The surface this antibody covers on KhpA, a bacterial RNA-binding protein, takes in two helical stretches, the short loop between them, and a strand running into the end of the chain.

Target sequence: MEAIARTILEALVTAPDALRIECQEEDENRFKVSIQVDPVDVGKVIGKQGRTINAIRVVMKAAASKRQQQVNVELLT

Starting antibody Fv: VH: EVQLVQSGPELKKPGASVKVSCKASGYTFTDYVMNWVRQAPGQGLEWMGWILPSSGYTTYADDFKGRFVFSLDTSVSTAYLQISSLKAEDTAVYYCERYSPNPNWGQGTLVTVSS VL: DIQVTQSPSSLSASVGDRVTITCITSTDDDIEINWYQQKPGKVPKLLISGADTLKPGVPSRFSGSGSGTDFTLTISSLQPEDVATYYCLQDDGEFLTFGQGTKVEIK

A model of the two together, with the target as the first chain:
Amino acid sequence: MEAIARTILEALVTAPDALRIECQEEDENRFKVSIQVDPVDVGKVIGKQGRTINAIRVVMKAAASKRQQQVNVELLT
Amino acid sequence: EVQLVQSGPELKKPGASVKVSCKASGYTFTDYVMNWVRQAPGQGLEWMGWILPSSGYTTYADDFKGRFVFSLDTSVSTAYLQISSLKAEDTAVYYCERYSPNPNWGQGTLVTVSS
Amino acid sequence: DIQVTQSPSSLSASVGDRVTITCITSTDDDIEINWYQQKPGKVPKLLISGADTLKPGVPSRFSGSGSGTDFTLTISSLQPEDVATYYCLQDDGEFLTFGQGTKVEIK
């Protein structure tokens, strides 16, 4: 989970050194991925009206589904 | 069917606070940004900012940093706009809007601030 | 300070006239321009997204064009039901900025 998010986000952000990604298991086969970026990159990660963060969420949910897992993706403030 | 249903009109005195609610239905509330837009009587539209319900992350337009606070209750799919230290110039209709993938507007909430 | 300049602020035209409204954006870098119609007492309605994409159910007399910082909404043949205020909206990813609006009236 974390590696997929890191691959996508490192390609998007201008400040990869500020990128923090944490994956927590909330229940059996249910995960929360928490993302933190430099404030300058928040707009890039969210995208116009949330389109980019939603696309990231769709990709990660699809990848988790192949492992019969569920994931929530959260952008930390 | 996507719906955004806002709380009813408010009449307040200067210095008071108000909290406008926006209850969403017909879509996954946490997937989409919620915008807030102000329109003073006879005036144009002003974007106030947005909140990302999946994280609580907010962006405020410059004129709305300070007394204006966006918040959420995801358990009831509801966004909130709180305005503190109300001024007469805060008299306006306040809209919530889910713009993407297709725009849906709340019906608007008139907040009137009068001595 | 982000500004989007819309012109004219108001216009009056006859039924059947071609109407043109312009929007000058604050930047040409990675922006999206949308056009809204708001009739008195109603919520705004999106007419055009991405500068030139007509939304479903919007009459074909509406069109959008432009590039760089200059964008245009055109009504090819003004109808009585087109009396409204029109707004351009600049979306730069983090901020939305409305133009000040153009009030369109029938002579």
């Amino acid at each position: 989970m974390e590696a997929i998010a890191r691959t996508i986000l490192e390609a998007l952000v201008t400040a990869p050194d500020a990128l923090r990604i944490e994956c927590q298991e909330e229940d059996e086969n249910r995960f929360k991925v928490s993302i933190q970026v430099d404030p300058v990159d928040v707009g890039k990660v969210i995208g116009k009206q949330g389109r980019t963060i939603n696309a990231i969420r769709v990709v990660m949910k699809a990848a988790a589904s192949k492992r019969q897992q569920q994931v929530n993706v959260e952008l930390l403030t | 069917e996507v719906q955004l249903v806002q709380s009813g009109p408010e009449l307040k005195k200067p210095g008071a606070s108000v909290k406008v609610s926006c209850k969403a239905s017909g879509y996954t509330f946490t997937d989409y940004v919620m915008n807030w837009v102000r329109q003073a009587p006879g005036q144009g539209l002003e974007w106030m900012g947005w909140i990302l319900p999946s994280s609580g992350y907010t962006t405020y337009a410059d004129d709305f940093k300070g007394r204006f606070v966006f918040s959420l209750d995801t358990s009831v799919s509801t966004a909130y706009l709180q305005i503190s230290s109300l001024k007469a110039e805060d008299t306006a209709v306040y809209y919530c809007e889910r713009y993407s993938p297709n725009p849906n507007w709340g019906q608007g909430t008139l907040v009137t601030v009068s001595s | 300070d982000i500004q989007v300049t819309q012109s004219p602020s108001s216009l009056s035209a006859s039924v059947g006239d071609r109407v043109t409204i312009t929007c000058i954006t604050s930047t040409d870098d990675d922006i999206e321009i949308n056009w809204y119609q708001q009739k008195p007492g109603k919520v705004p309605k999106l007419l055009i997204s991405g500068a030139d994409t007509l939304k479903p159910g919007v009459p074909s007399r509406f069109s959008g064009s432009g590039s760089g910082t200059d964008f245009t909404l055109t009504i090819s043949s003004l109808q009585p039901e087109d009396v409204a205020t029109y707004y351009c909206l600049q979306d730069d990813g983090e901020f939305l900025t409305f133009g000040q609006g153009t009030k369109v009236e029938i002579k």

Every structure and outcome here is a computational prediction, and none comes from an assay. Binder residues are marked VH or VL and numbered sequentially along each chain; unmarked residues belong to KhpA. Each mutant is built on the best design so far, the working design, and compared with it.

Problem: Which binds KhpA more tightly, the VH P101A mutant or the starting design?

Solution: The mutant, by a wide predicted margin, so it becomes the working design. The start has no reliable binding mode, whereas VH A101 in CDR-H3 rests against Q49 and shares a backbone-to-backbone hydrogen bond with it. Proline lacks an amide hydrogen and stiffens a loop, so removing it plausibly allows this pairing.

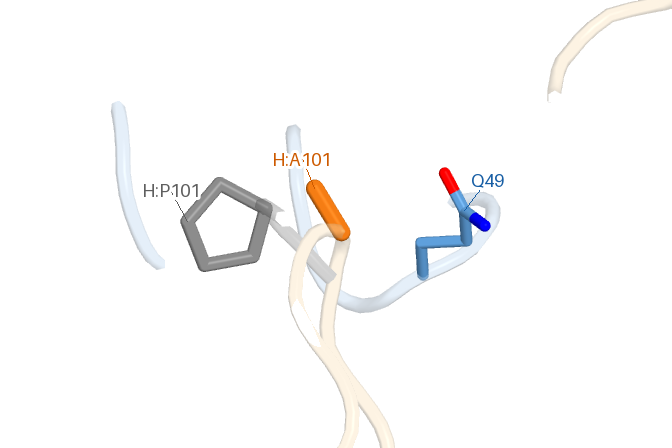
VH P101A beside Q49, with the old side chain gray, the new one orange and the target residue blue. Throughout, dashed lines are the polar contacts of just the one model drawn; the description keeps to bonds found in a majority of the models.

Problem: What happens to binding when the antibody carries VH S54K?

Solution: It is predicted to deteriorate sharply. In CDR-H2, the serine hydrogen-bonds to the L75 backbone. Lysine instead lies against E74 and approaches the target's K32, where repulsion may outweigh a new bond from VH S55 to the L76 backbone.

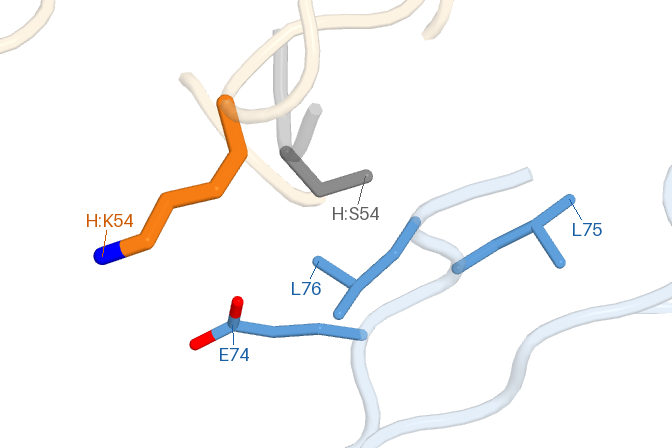
VH S54K with E74, L75 and L76.

Problem: Would switching to the VL G93S mutant improve our hit?

Solution: Yes, an improvement is predicted, and the mutation is kept. The CDR-L3 glycine only grazes G43 and K48. Serine settles against G43, G47 and K48 and hydrogen-bonds to the G43 backbone, suggesting that a small polar group suits this glycine-rich patch.

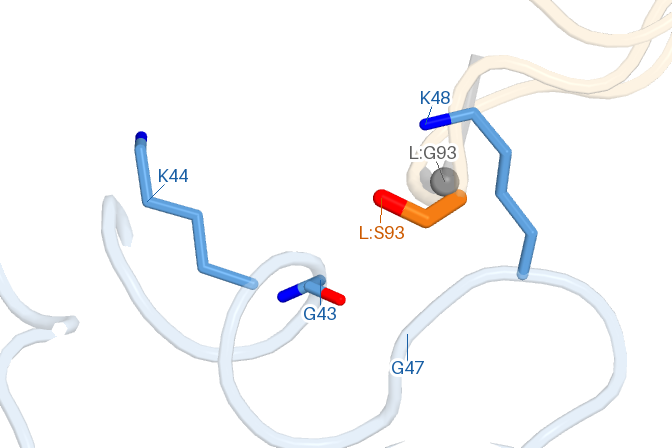
VL G93S with G43, K44, G47 and K48.

Problem: Suppose someone swaps in VL S49P. Is that an upgrade?

Solution: No, a large predicted downgrade. This framework serine hydrogen-bonds to Q49, which proline hardly reaches. The backbone bond between VH A101 and Q49 also disappears, so both chains seem to loosen their hold on that glutamine.

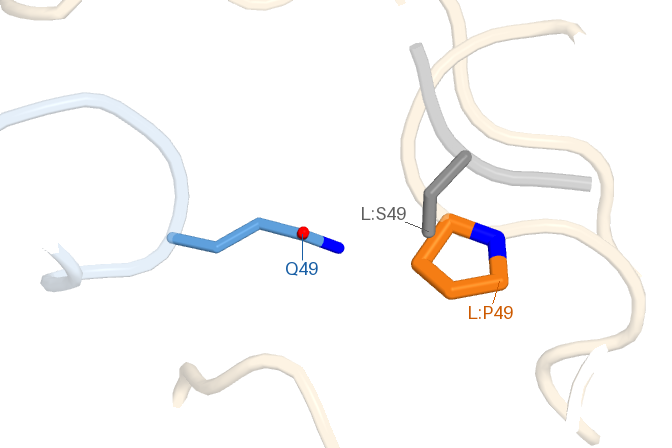
VL S49P beside Q49.

Problem: Compare VH Y99W with the working design: which binds more tightly?

Solution: The working design, by far, according to the prediction. Both rings lie against Q49, but only tyrosine bonds to its backbone from this CDR-H3 position. VL S93 also loses its G43 bond and trades packing against K48 for a hydrogen bond. New contacts from VH W50 to V42 and VL D91 to Q49 apparently cannot compensate.

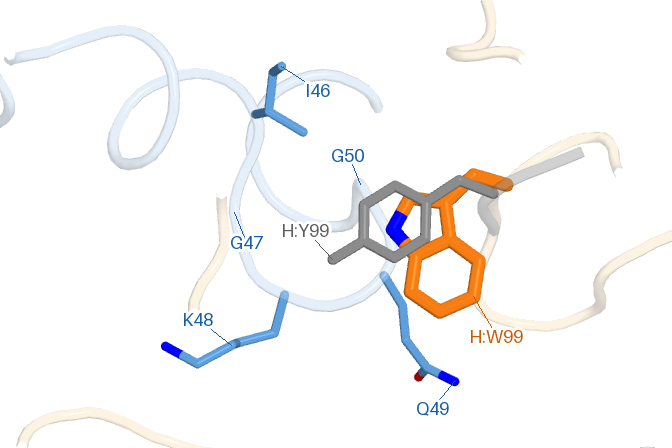
VH Y99W with the target stretch from I46 to G50.

Problem: How does binding respond to VL I31R?

Solution: It is expected to weaken. Either side chain in CDR-L1 merely brushes K48, while elsewhere VH Y57 loses contact with P39. A positive charge near lysine may be unwelcome, but the contacts offer no clear explanation.

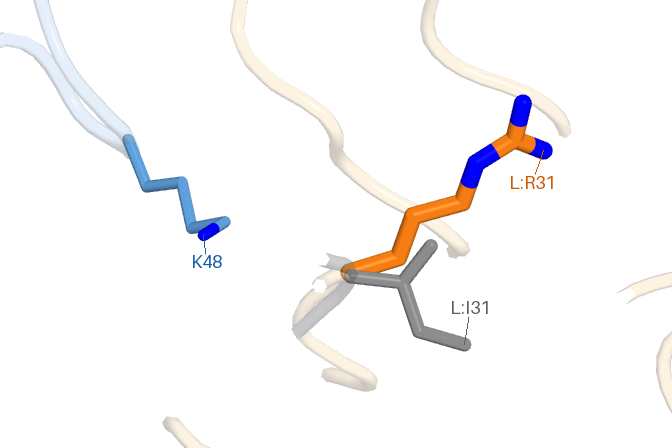
VL I31R beside K48.

Problem: Would VH Y99K together with VL D91Q improve our hit?

Solution: No, a major setback is predicted. The tyrosine's grip on Q49 and the CDR-L3 aspartate's contact with K48 give way to a complex that cannot be placed reliably. Both mutations make the binder more positive near K48, a possible cause, but their effects cannot be separated.

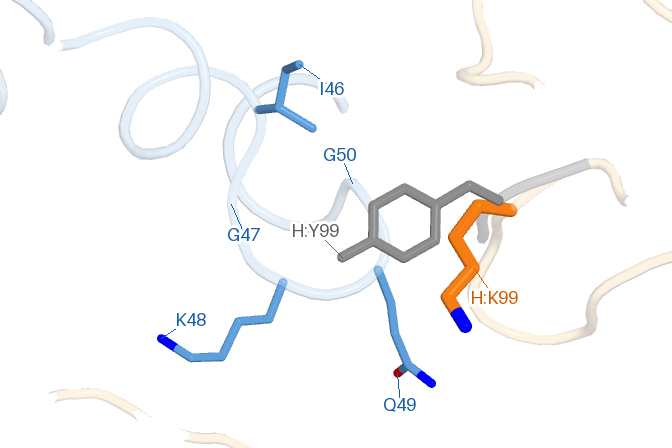
VH Y99K laid onto the earlier design's pose, with target residues I46 to G50.

Problem: Would swapping in VH Y32N be an upgrade?

Solution: No, the prediction is more of a wash, and tyrosine stays. It only skims N54 from CDR-H1, and asparagine makes no lasting contact, so there seems little to lose.

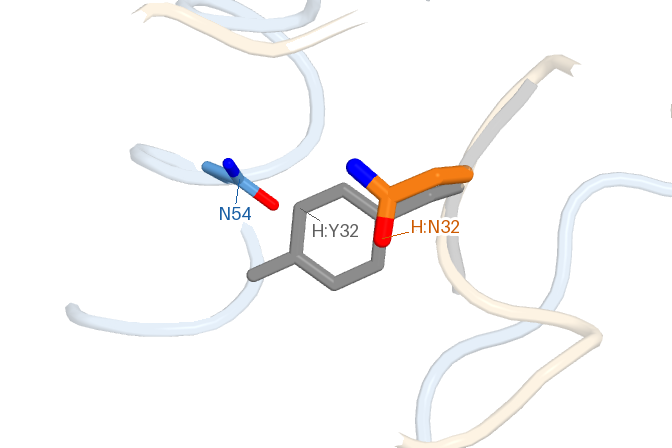
VH Y32N near N54.

Problem: Which binds more tightly, the working design or a mutant with VH S100H and VL E94D?

Solution: The mutant is predicted to, and both mutations carry forward. In CDR-H3, serine brushes Q49, while histidine also reaches N54. In CDR-L3, aspartate lightly touches G43 where glutamate has no steady partner. VH Y99 gains contact with K48, but these small shifts do not show which mutation helps.

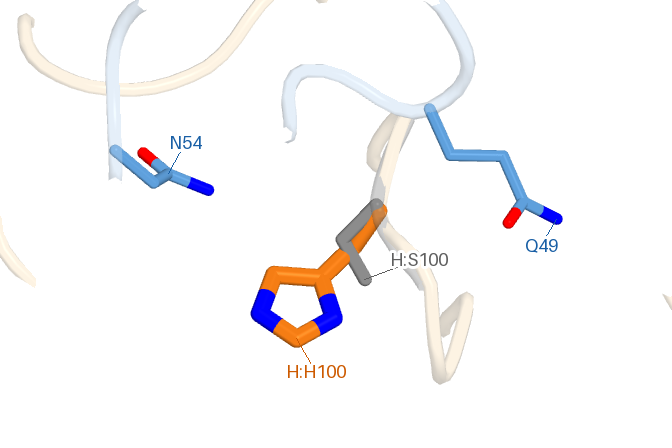
VH S100H with Q49 and N54.

Problem: What do VH Y57E and VL D91G together do to binding?

Solution: Predicted binding deteriorates badly. The CDR-H2 tyrosine normally covers hydrophobic P39 and V42, and the aspartate meets K48; without them, no dependable binding mode emerges. Placing a charge on a greasy patch could hurt, as could removing one beside lysine.

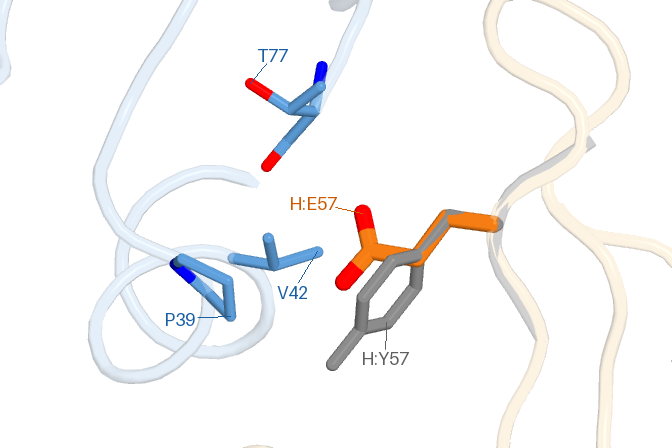
VH Y57E laid onto the earlier design's pose, with P39, V42 and T77.

Problem: Would switching to VH S55T improve our hit?

Solution: No, a predicted setback. Threonine keeps this CDR-H2 position against L76 and adds T77, but loses serine's hydrogen bond to the L76 backbone. Its extra methyl may turn the hydroxyl out of line.

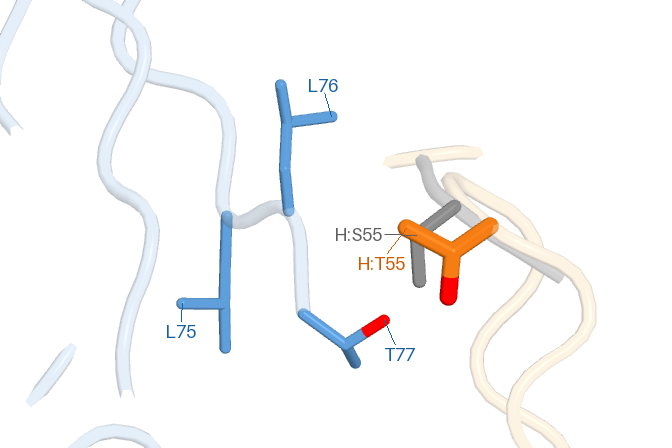
VH S55T with L75, L76 and T77.

Problem: Suppose someone swaps in VH T30S and VH L52F. Is that an upgrade?

Solution: No, a computed downgrade. In CDR-H1, serine grazes R57 where threonine has no regular partner. In CDR-H2, phenylalanine keeps leucine's contact with L75 and adds I46. However, VH Y57 trades P39 for T77, and the bonds from VH S55 to L76 and VL S49 to Q49 vanish. The bulkier ring may shift the interface, though neither mutation is tested alone.

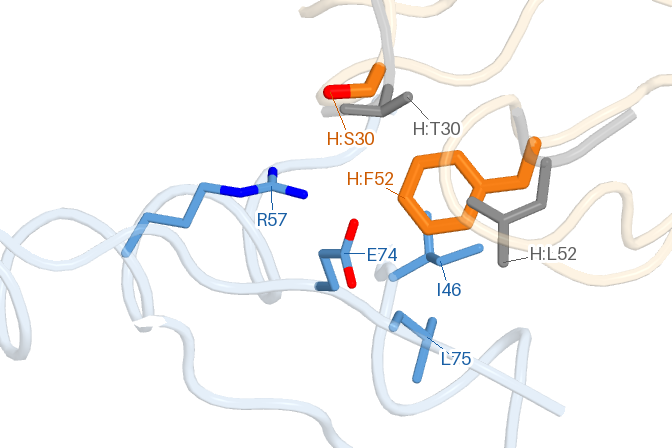
VH L52F and VH T30S with I46, R57, E74 and L75.

Problem: Which binds more tightly, VH H100S or the working design?

Solution: Neither; they look equivalent in the prediction, and histidine stays. Serine still brushes Q49 but not N54, while VH Y99 loses K48 and VH Y57 gains T77. Since reverting costs so little, VL E94D probably supplies the earlier pair's gain.

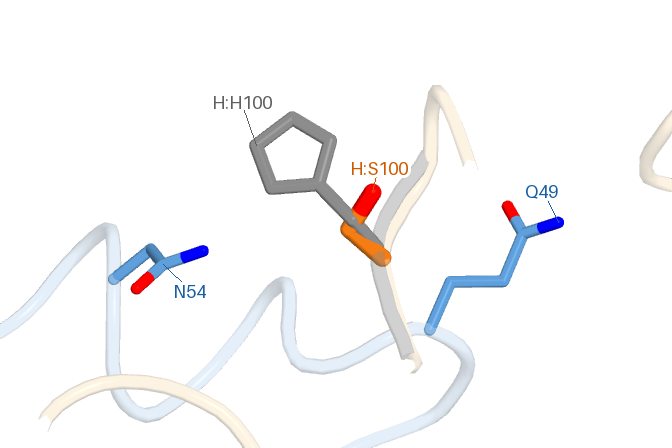
VH H100S with Q49 and N54.

Problem: What happens to binding with VL D91Y?

Solution: It is predicted to fall steeply. Aspartate sits against K48, whereas the tyrosine mutant finds no convincing fit. A large neutral ring may both crowd the loop and forfeit an attraction to the lysine.

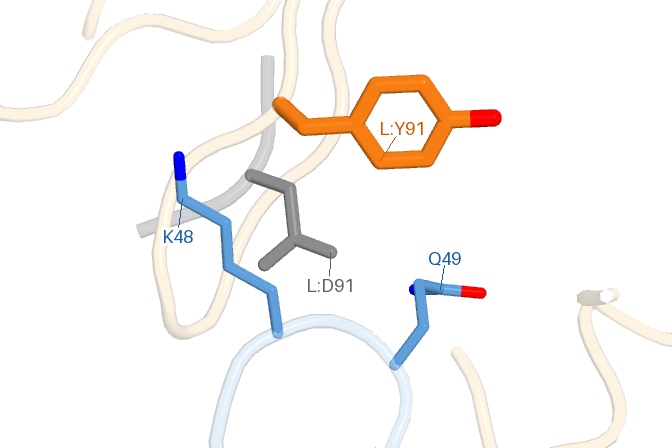
VL D91Y with K48 and Q49.

Problem: Would VH Y32H with VH S54A improve our hit?

Solution: Yes, a predicted improvement, and both are kept. Histidine skims N54 just as tyrosine does. Alanine gives up serine's bond to the L75 backbone and rests against E74. VH Y57 loses P39 and V42, and VH Y99 loses K48, so the contacts neither explain the gain nor single out a mutation.

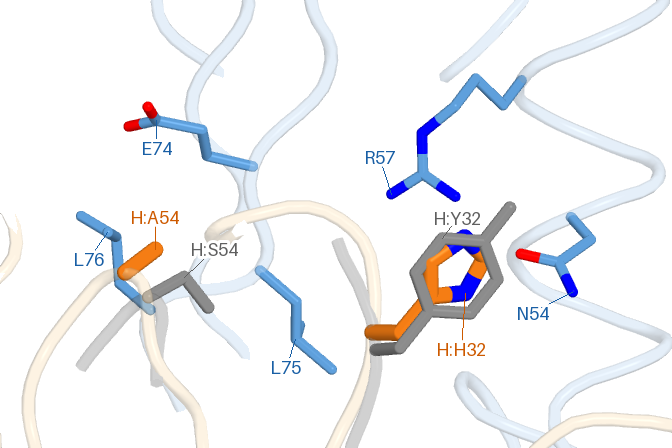
VH S54A and VH Y32H with N54, R57, E74, L75 and L76.

Problem: Suppose someone swaps in VL D91T. Is that an upgrade?

Solution: No, a severe predicted downgrade. Aspartate now both touches K48 and hydrogen-bonds to the Q49 backbone, while threonine leaves the binding mode uncertain. With glutamine, glycine and tyrosine also appearing in much poorer mutants, the negative charge likely matters.

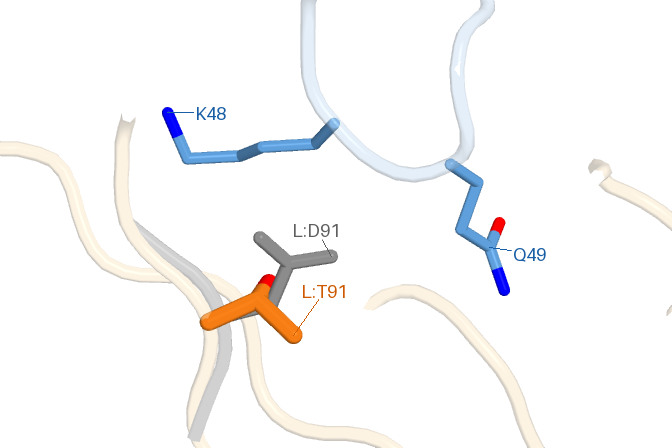
VL D91T laid onto the earlier design's pose, with K48 and Q49.

Problem: Compare VH H32T with the working design: which binds more tightly?

Solution: The working design is predicted to. Threonine loses histidine's faint contact with N54, but so does the harmless asparagine tried earlier. Indirect losses may matter more: VH Y99 comes off G50, and VL D91 off K48.

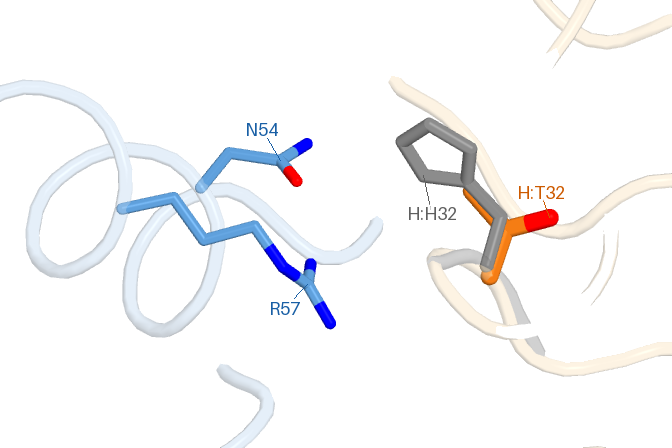
VH H32T with N54 and R57.

Problem: How does binding respond to VH L52Q?

Solution: Modelled binding deteriorates greatly. Leucine lies against L75 and T77, whereas glutamine meets I46, which VH V33 no longer covers. A polar amide seems a poor match for this largely hydrophobic patch.

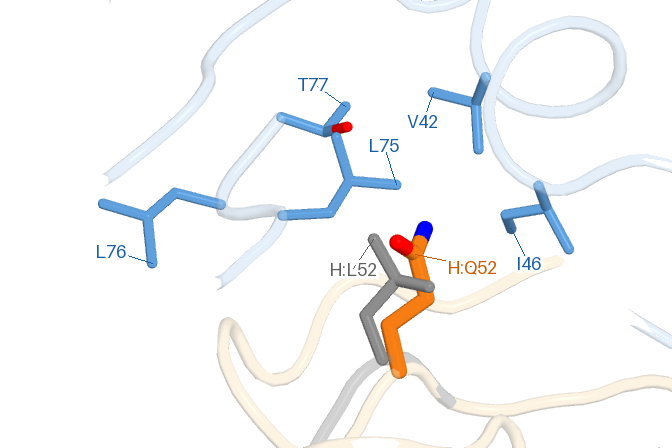
VH L52Q with V42, I46, L75, L76 and T77.

The best design overall carries Y32H, S54A, S100H and P101A in VH, and G93S and E94D in VL. It has a confidently modelled interface and is predicted to bind far better than the start.

Final antibody Fv: VH: EVQLVQSGPELKKPGASVKVSCKASGYTFTDHVMNWVRQAPGQGLEWMGWILPASGYTTYADDFKGRFVFSLDTSVSTAYLQISSLKAEDTAVYYCERYHANPNWGQGTLVTVSS VL: DIQVTQSPSSLSASVGDRVTITCITSTDDDIEINWYQQKPGKVPKLLISGADTLKPGVPSRFSGSGSGTDFTLTISSLQPEDVATYYCLQDDSDFLTFGQGTKVEIK

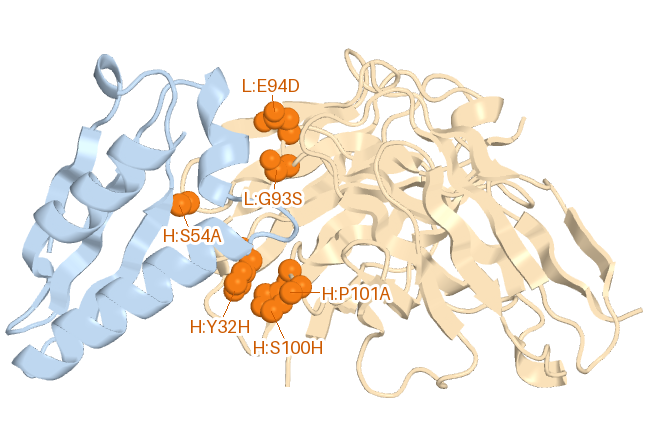
The whole final complex, with KhpA pale blue, the antibody pale orange and side chains that differ from the start as orange spheres.

Above all, the predictions favor a close polar grip around K48 and Q49. Tyrosine at VH 99, alanine at VH 101 and aspartate at VL 91 all hydrogen-bond to the Q49 backbone, while the short polar VL S93 and VL D94 bond to that of G43. Acidic residues meet the target's positive charges in modelled salt bridges: VL D30 with K48, VL E32 with R51, and VH D31 with R57.

Alongside, they favor hydrophobic cover, with VH V33 and VH W50 over I46 and leucine at VH 52 against L75. Small residues appear to suit the strand's end, namely alanine at VH 54 and a hydrogen-bonding serine at VH 55. The predictions disfavor proline at VH 101 or VL 49, added positive charge near the target's lysines, a larger ring at VH 99, a polar amide at VH 52, and giving up the aspartate at VL 91.